User: What surface of the target, a LytTR family transcriptional regulator, does this minibinder cover?

Target: MILSQANDCHLALVDIPNGNQPLKLLPSDFIFAKSMDNYCMIYFRKDGMVKKQMVRITLSRLSELLNTRSIHRCHRSFLVNFEKILVKEGNAQGFLLRFADTEDCAVISRSALESVRPYLSD

Starting binder: MTPEELIRFYKAFMANPENKEEYKRELRRRIEEEPEYKRLSEEEREELLRAMYNFFAKRSQDAFDKLLNLFMDYFMR

The predicted pose of the binder on its target:
């Protein structure tokens, strides 16, 4: 048994609504999500592998459910766990973000850079 | 076919339901052309086609969500 604080998100599964098959994950297993129309493609670790799943949810609602200090909106289409960033590459549009065990990337927009800079590890 | 293309496909069908048989044939063709389709078991193929036909019969968001997630599970692992 682990002693909890009010925001003990890393120790409890979060239920992300997905019809009759909710996606259950620890916030620490969340890597990033990309919005696509009224869906998010959610990338997460399960059984040592990166999985992805489409869920009809907004990035804002997803962020609220995960409720985790390292997870932030950094682009209109991306929600990212900044503890999972492997490589950050500057370009004209901002930063391209790469993660372990997946070829798919996220983006920090130029406009979001100042707000998320405190969460970047270098 | 990308998940975004599949979402657009169904929005086009929902806007033009009178063309249901054309949309069914085209979606089935695209599914059967996926590189991973031949690697699916007979049961997996049946499940996928059943979800597709169920969506066209019910025309509901929940039926589409089920199909989309099967597509992700089988083709976008």
């Amino acid at each position: 048994m682990i002693l909890s604080q009010a925001n003990d998100c890393h120790l409890a599964l979060v239920d992300i609504p997905n019809g009759n098959q909710p996606l259950k994950l620890l916030p620490s297993d969340f890597i990033f999500a990309k919005s696509m129309d009224n869906y998010c493609m959610i990338y997460f670790r399960k059984d040592g592998m990166v999985k992805k799943q489409m869920v009809r949810i907004t990035l804002s609602r997803l962020s609220e459910l995960l409720n985790t200090r390292s997870i932030h909106r950094c682009h209109r289409s991306f929600l990212v766990n900044f503890e999972k960033i492997l490589v950050k590459e500057g370009n004209a549009q901002g930063f391209l973000l790469r993660f372990a065990d997946t070829e798919d990337c996220a983006v920090i927009s130029r406009s979001a850079l100042e707000s998320v800079r405190p969460y970047l590890s270098d | 076919m990308t998940p975004e293309e599949l979402i657009r496909f169904y929005k086009a069908f929902m806007a033009n339901p009178e063309n249901k048989e054309e949309y069914k044939r085209e979606l089935r063709r695209r599914i059967e052309e996926e590189p991973e389709y031949k690697r699916l078991s007979e049961e997996e193929r049946e499940e996928l086609l059943r979800a597709m036909y169920n969506f066209f019969a019910k025309r509901s968001q929940d039926a589409f969500d089920k199909l989309l997630n099967l597509f992700m599970d089988y083709f976008m692992r």

Model: It covers a patch of strands and adjoining loops. The target's Met36, Tyr39, Met41 and Met54 offer nonpolar surface, bordered by charged Asp37, Lys52 and Arg56, and the binder's first and fifth helices lie against them. All structures and binding outcomes here are computed predictions, not laboratory measurements.

User: The baseline is the best design so far. Round one swaps I7N and D65T into the binder. Ile7 packs on target Asp37 and Tyr39; Asp65 hydrogen-bonds to and packs on Tyr39, and pairs with target Arg56. Would this disrupt binding?

Model: Yes, predicted binding suffers, and no reliable pose emerges. Asparagine is less hydrophobic and threonine uncharged, so either could be responsible.

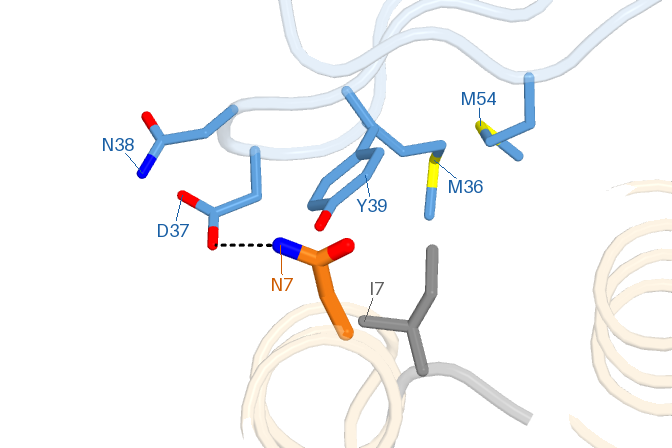
I7N near target Asp37 and Tyr39, with the old side chain gray, the new one orange and target residues blue. Each close-up shows one of several predicted models, with close polar atoms joined by dashes; a bond that most other predictions lack is treated as absent in the text.

User: Would P3S with E4D be a gain or a loss? Pro3 rests on the target's Met36, Met41 and Met54, while Glu4 grazes Met36.

Model: A predicted loss, with the binder's placement uncertain. Small polar side chains probably cover methionines poorly.

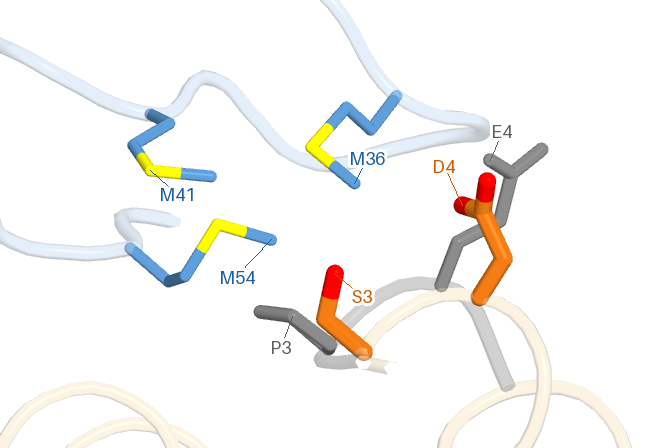
P3S and E4D beside target Met36, Met41 and Met54.

User: Next, D65E and M76Y. Asp65 holds target Tyr39 and Arg56, and Met76 brushes target Lys52. Is this variant worse than the baseline?

Model: Yes, it is predicted to be worse and has no clear pose. Glutamate keeps the charge, but its extra carbon may misplace it; the bulky tyrosine could also matter.

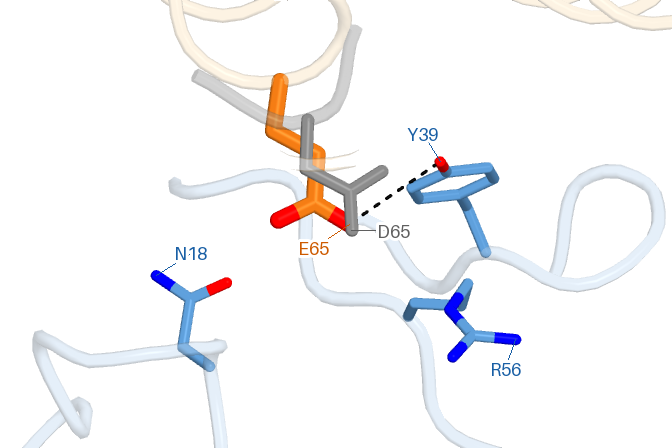
D65E with target Tyr39 and Arg56.

User: Would Q61F with F64Y disrupt binding? Gln61 hydrogen-bonds to target Tyr39 and leans on Arg56, and Phe64 packs on that same tyrosine.

Model: Yes, in the prediction, which finds no dependable arrangement. Phenylalanine cannot make glutamine's hydrogen bond, and the added hydroxyl at 64 may not suit the packing.

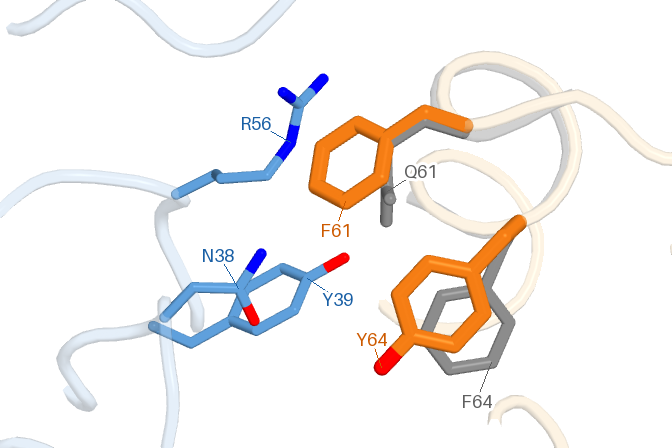
Q61F and F64Y laid onto the earlier pose, near target Tyr39 and Arg56.

User: Leu68 sits against target Tyr39 and Met54, and Asn69 hydrogen-bonds to Met54's backbone. Are L68M and N69L a gain or a loss?

Model: A computed loss, without a trustworthy pose. Leucine at 69 lacks an amide to bond with the strand, and flexible methionine may fit less snugly at 68.

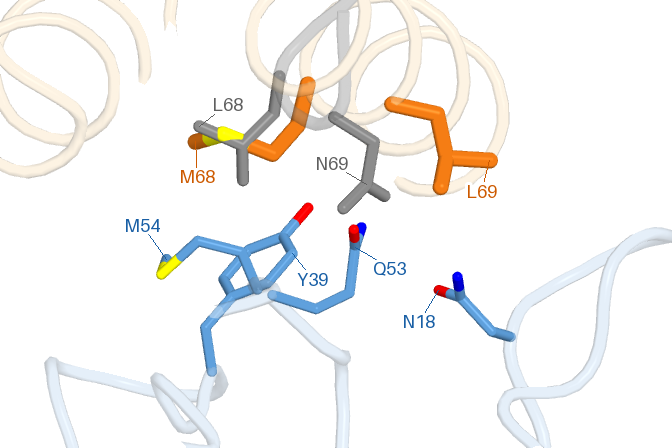
L68M and N69L near target Tyr39, Gln53 and Met54.

User: Now D65E with K66N. Asp65 engages target Tyr39 and Arg56, while Lys66 has no lasting contact. Is this worse than the baseline?

Model: Yes, it is expected to bind worse, and its docking is unresolved. Both D65E variants fall behind, suggesting that length matters alongside charge, though neither tests that swap alone.

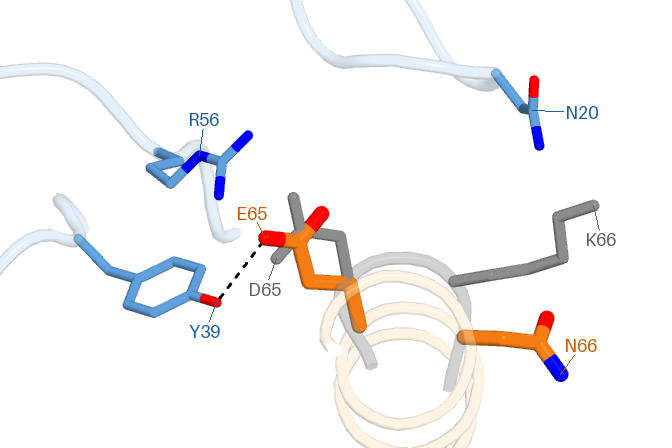
D65E and K66N with target Asn20, Tyr39 and Arg56.

User: Would P3G and I7S disrupt binding? Pro3 touches the three target methionines, and Ile7 touches target Asp37 and Tyr39.

Model: Yes, modelled binding weakens and no convincing pose appears. Both swaps remove nonpolar bulk, probably leaving the first helix little to pack with.

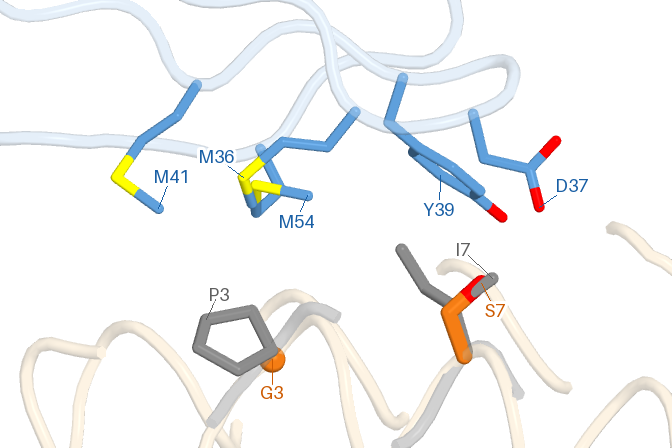
P3G and I7S laid onto the earlier pose, near target Met36, Tyr39 and Met54.

User: Gain or loss for I7K with M72W? Ile7 meets target Asp37 and Tyr39; Met72 lies on target Met41, Lys52 and Met54.

Model: A predicted loss, again lacking a settled pose. Lysine might pair with Asp37, but it puts charge into a packing site, and tryptophan may be too large at 72.

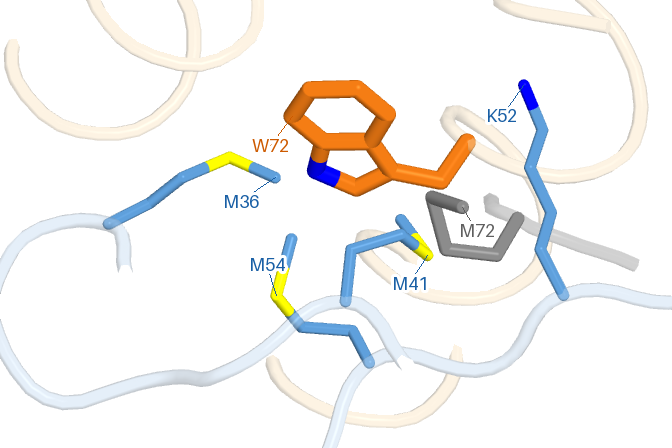
M72W among target Met41, Lys52 and Met54.

User: Consider I7Y and K11N. Ile7 packs on target Asp37 and Tyr39, and Lys11 forms a salt bridge with that aspartate. Worse than the baseline?

Model: Yes, predicted worse, with no credible placement. Asparagine gives up the salt bridge, and tyrosine may crowd position 7. The starting design remains the baseline.

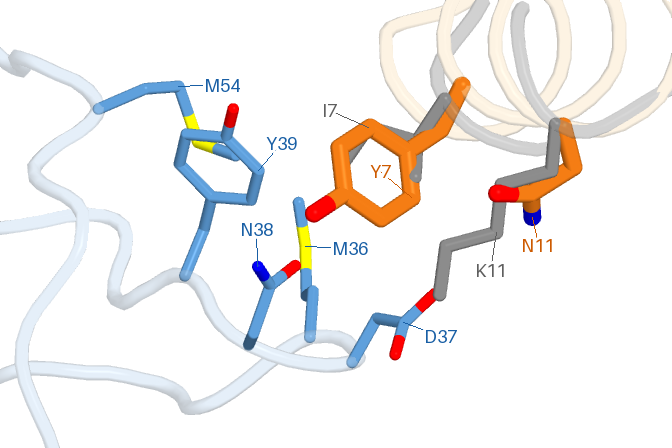
I7Y and K11N laid onto the earlier pose, near target Asp37 and Tyr39.

User: Would A15K with M72V disrupt binding? Ala15 makes no regular contact, while Met72 packs on target Met41, Lys52 and Met54.

Model: No, predicted binding improves greatly, and both swaps join the baseline. Val72 keeps Met41 and Lys52, and binder Asn69 now packs on Met54. Compact valine may let the helix seat better. Lys15 finds no steady partner, but an indirect contribution remains possible.

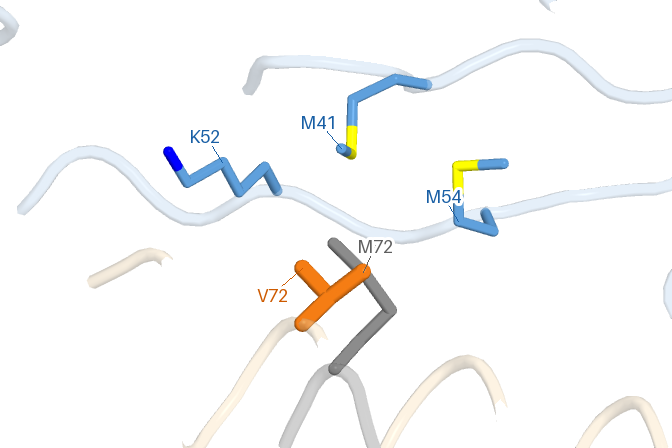
M72V against target Met41, Lys52 and Met54.

User: Are K11Q and R77V a gain or a loss? Lys11 pairs with target Asp37, and Arg77 only skims target Lys52.

Model: A predicted loss, so neither stays. Gln11 hydrogen-bonds to Asp37, and Val77's backbone bonds to Lys52. These probably fail to compensate for the lost charge pair.

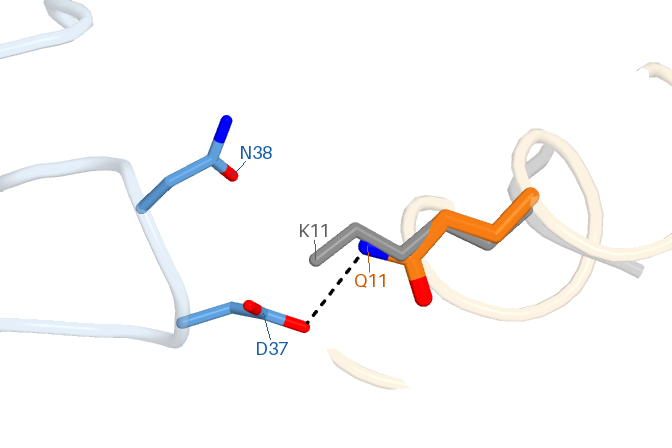
K11Q beside target Asp37 and Asn38.

User: In this baseline, Glu4 packs on target Met36 and Phe64 on target Tyr39. Is the E4M, F64L variant worse?

Model: Yes, far worse in the prediction. Met4 touches both Met36 and Asp37, but Leu64 hardly reaches Tyr39. Losing the ring's broad contact may outweigh the added packing.

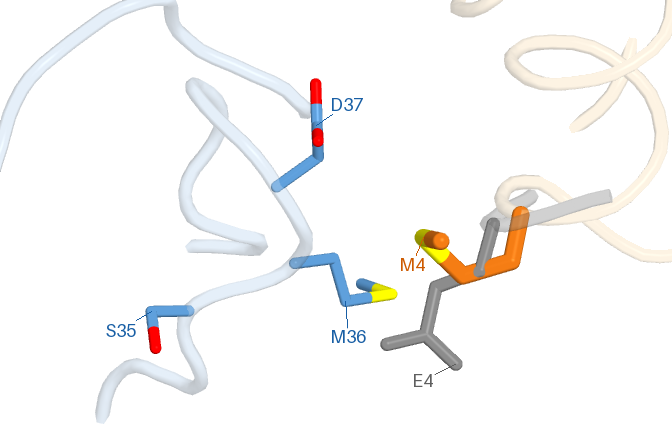
E4M near target Ser35, Met36 and Asp37.

User: Would E34A with N69Q disrupt binding? Loop residue Glu34 has no stable contact; Asn69 packs on target Met54 and bonds to its backbone.

Model: No, binding is predicted to improve, and both carry forward. Gln69 hydrogen-bonds to the target backbone at Lys52 and Met54, and both bonds to and packs on Gln53. Binder Pro3 also gains target Met41, and Val72 gains Met54. The longer amide probably reaches the strand better, though Ala34, still without contacts, could contribute.

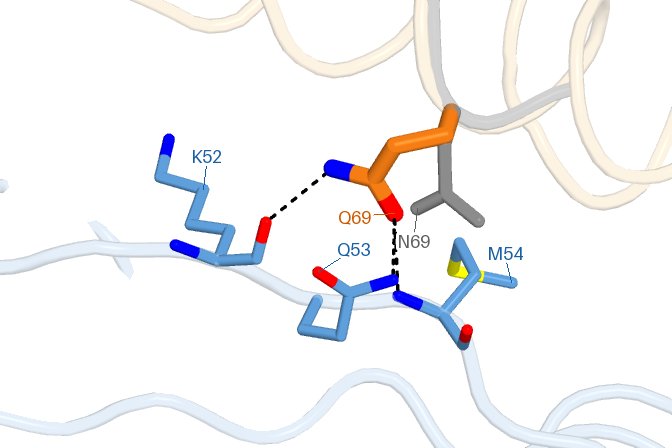
N69Q along target Lys52, Gln53 and Met54.

User: Gain or loss for R50D with Q61D? Arg50 lacks a steady target partner, while Gln61 bonds to target Tyr39 and rests on Arg56.

Model: A large predicted loss, and the pose becomes uncertain. Aspartate might attract Arg56, yet may be too short to replace glutamine's contacts. Reversing the charge at 50 could also unsettle the binder.

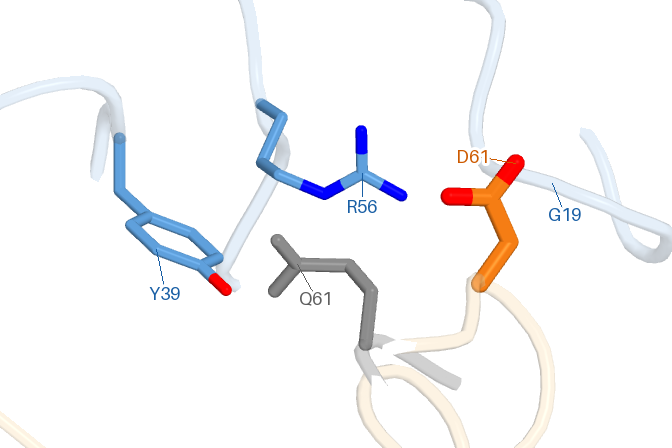
Q61D laid onto the earlier pose, near target Tyr39 and Arg56.

User: Neither Ser60, in a loop, nor Tyr74, in the fifth helix, consistently touches the target. Is the S60N, Y74L variant worse than the baseline?

Model: No, it is predicted to bind better and becomes the baseline. Neither new residue makes steady contact, so the interface contacts don't explain the gain.

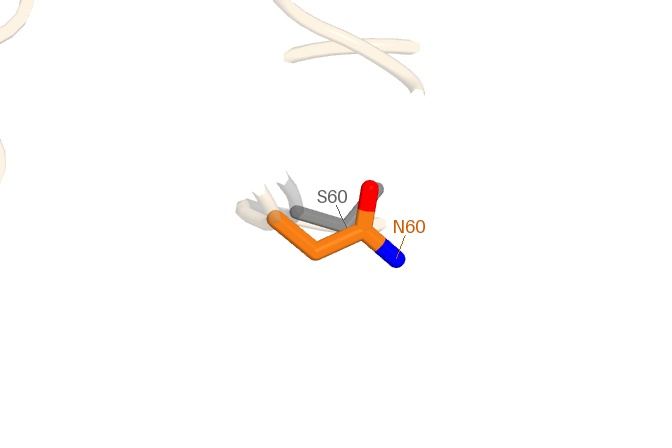
S60N, with no target residue close enough to draw.

User: Would D65G with L68M disrupt binding? Asp65 holds target Tyr39 and Arg56, and Leu68 packs on target Tyr39 and Met54.

Model: Yes, severely in the prediction, leaving no reliable pose. Glycine removes the side chain behind those contacts and tends to loosen helices. Methionine at 68 may add to the damage.

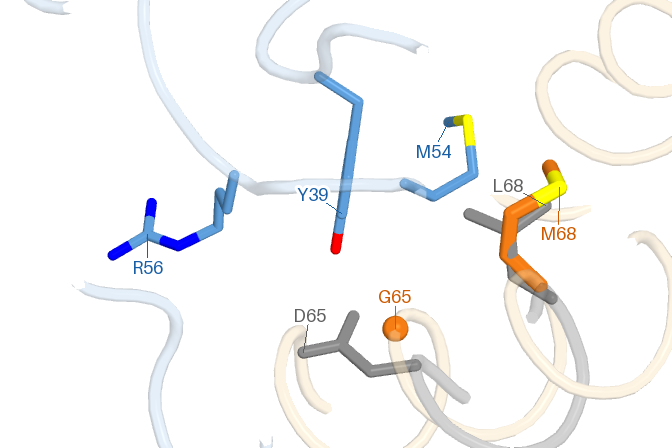
D65G and L68M near target Tyr39, Met54 and Arg56.

User: Gln69 bonds along target Lys52, Gln53 and Met54, and Val72 packs on target Met41, Lys52 and Met54. Are Q69N and V72N a gain or a loss?

Model: A large predicted loss. The binder shifts: Asn69 bonds to target Asn18, while Asn72 meets Gln53 and Met54's backbone. The first helix moves onto Met54, but binder Ile7 loses target Asp37, Asp65 its packing on Tyr39, and Met76 its bond to Lys52. Earlier baselines accommodate Asn69, so polarity at 72 is the likelier cause, though unproven.

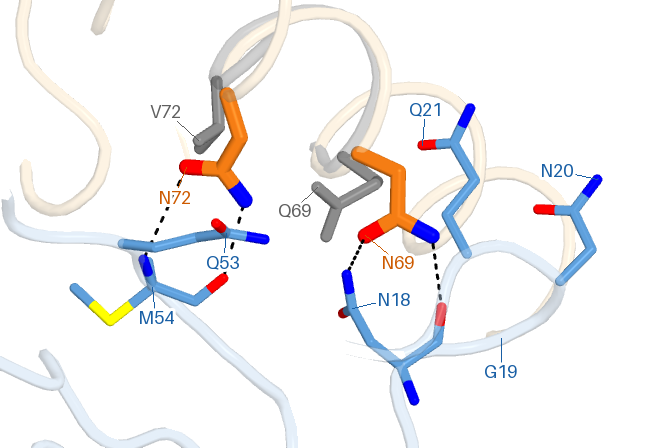
Q69N and V72N, with the old binder laid onto the new pose, near target Asn18, Gln53 and Met54.

User: Which design is best overall?

Model: The one carrying A15K, E34A, S60N, N69Q, M72V and Y74L. It is predicted to bind far better than the start, with a confidently modelled interface.

Final binder: MTPEELIRFYKAFMKNPENKEEYKRELRRRIEEAPEYKRLSEEEREELLRAMYNFFAKRNQDAFDKLLQLFVDLFMR

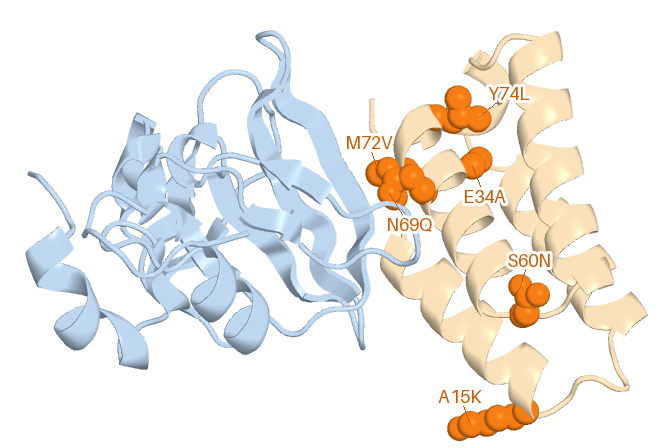
The final complex, with the target pale blue, the binder pale orange and side chains that differ from the start as orange spheres.

User: What does this target want from a binder?

Model: Since the swaps come in pairs, preferences at single positions are inferences. Around target Tyr39, the predictions favor nonpolar packing from binder Ile7, Phe64 and Leu68, with hydrogen bonds from Gln61 and Asp65. They favor opposite charges at the borders: binder Asp65 for target Arg56, and binder Lys11 for target Asp37.

Over target Met41, they favor compact nonpolar residues, binder Pro3 and Val72, supported by Met76, while binder Glu4 covers target Met36. Along the target strand from Lys52 to Met54, they favor a long amide, binder Gln69.

They argue against bulky or polar residues at binder positions 7 and 72, small replacements for Pro3, neutralizing Lys11, and altering the group around target Tyr39, even with a swap as mild as aspartate to glutamate.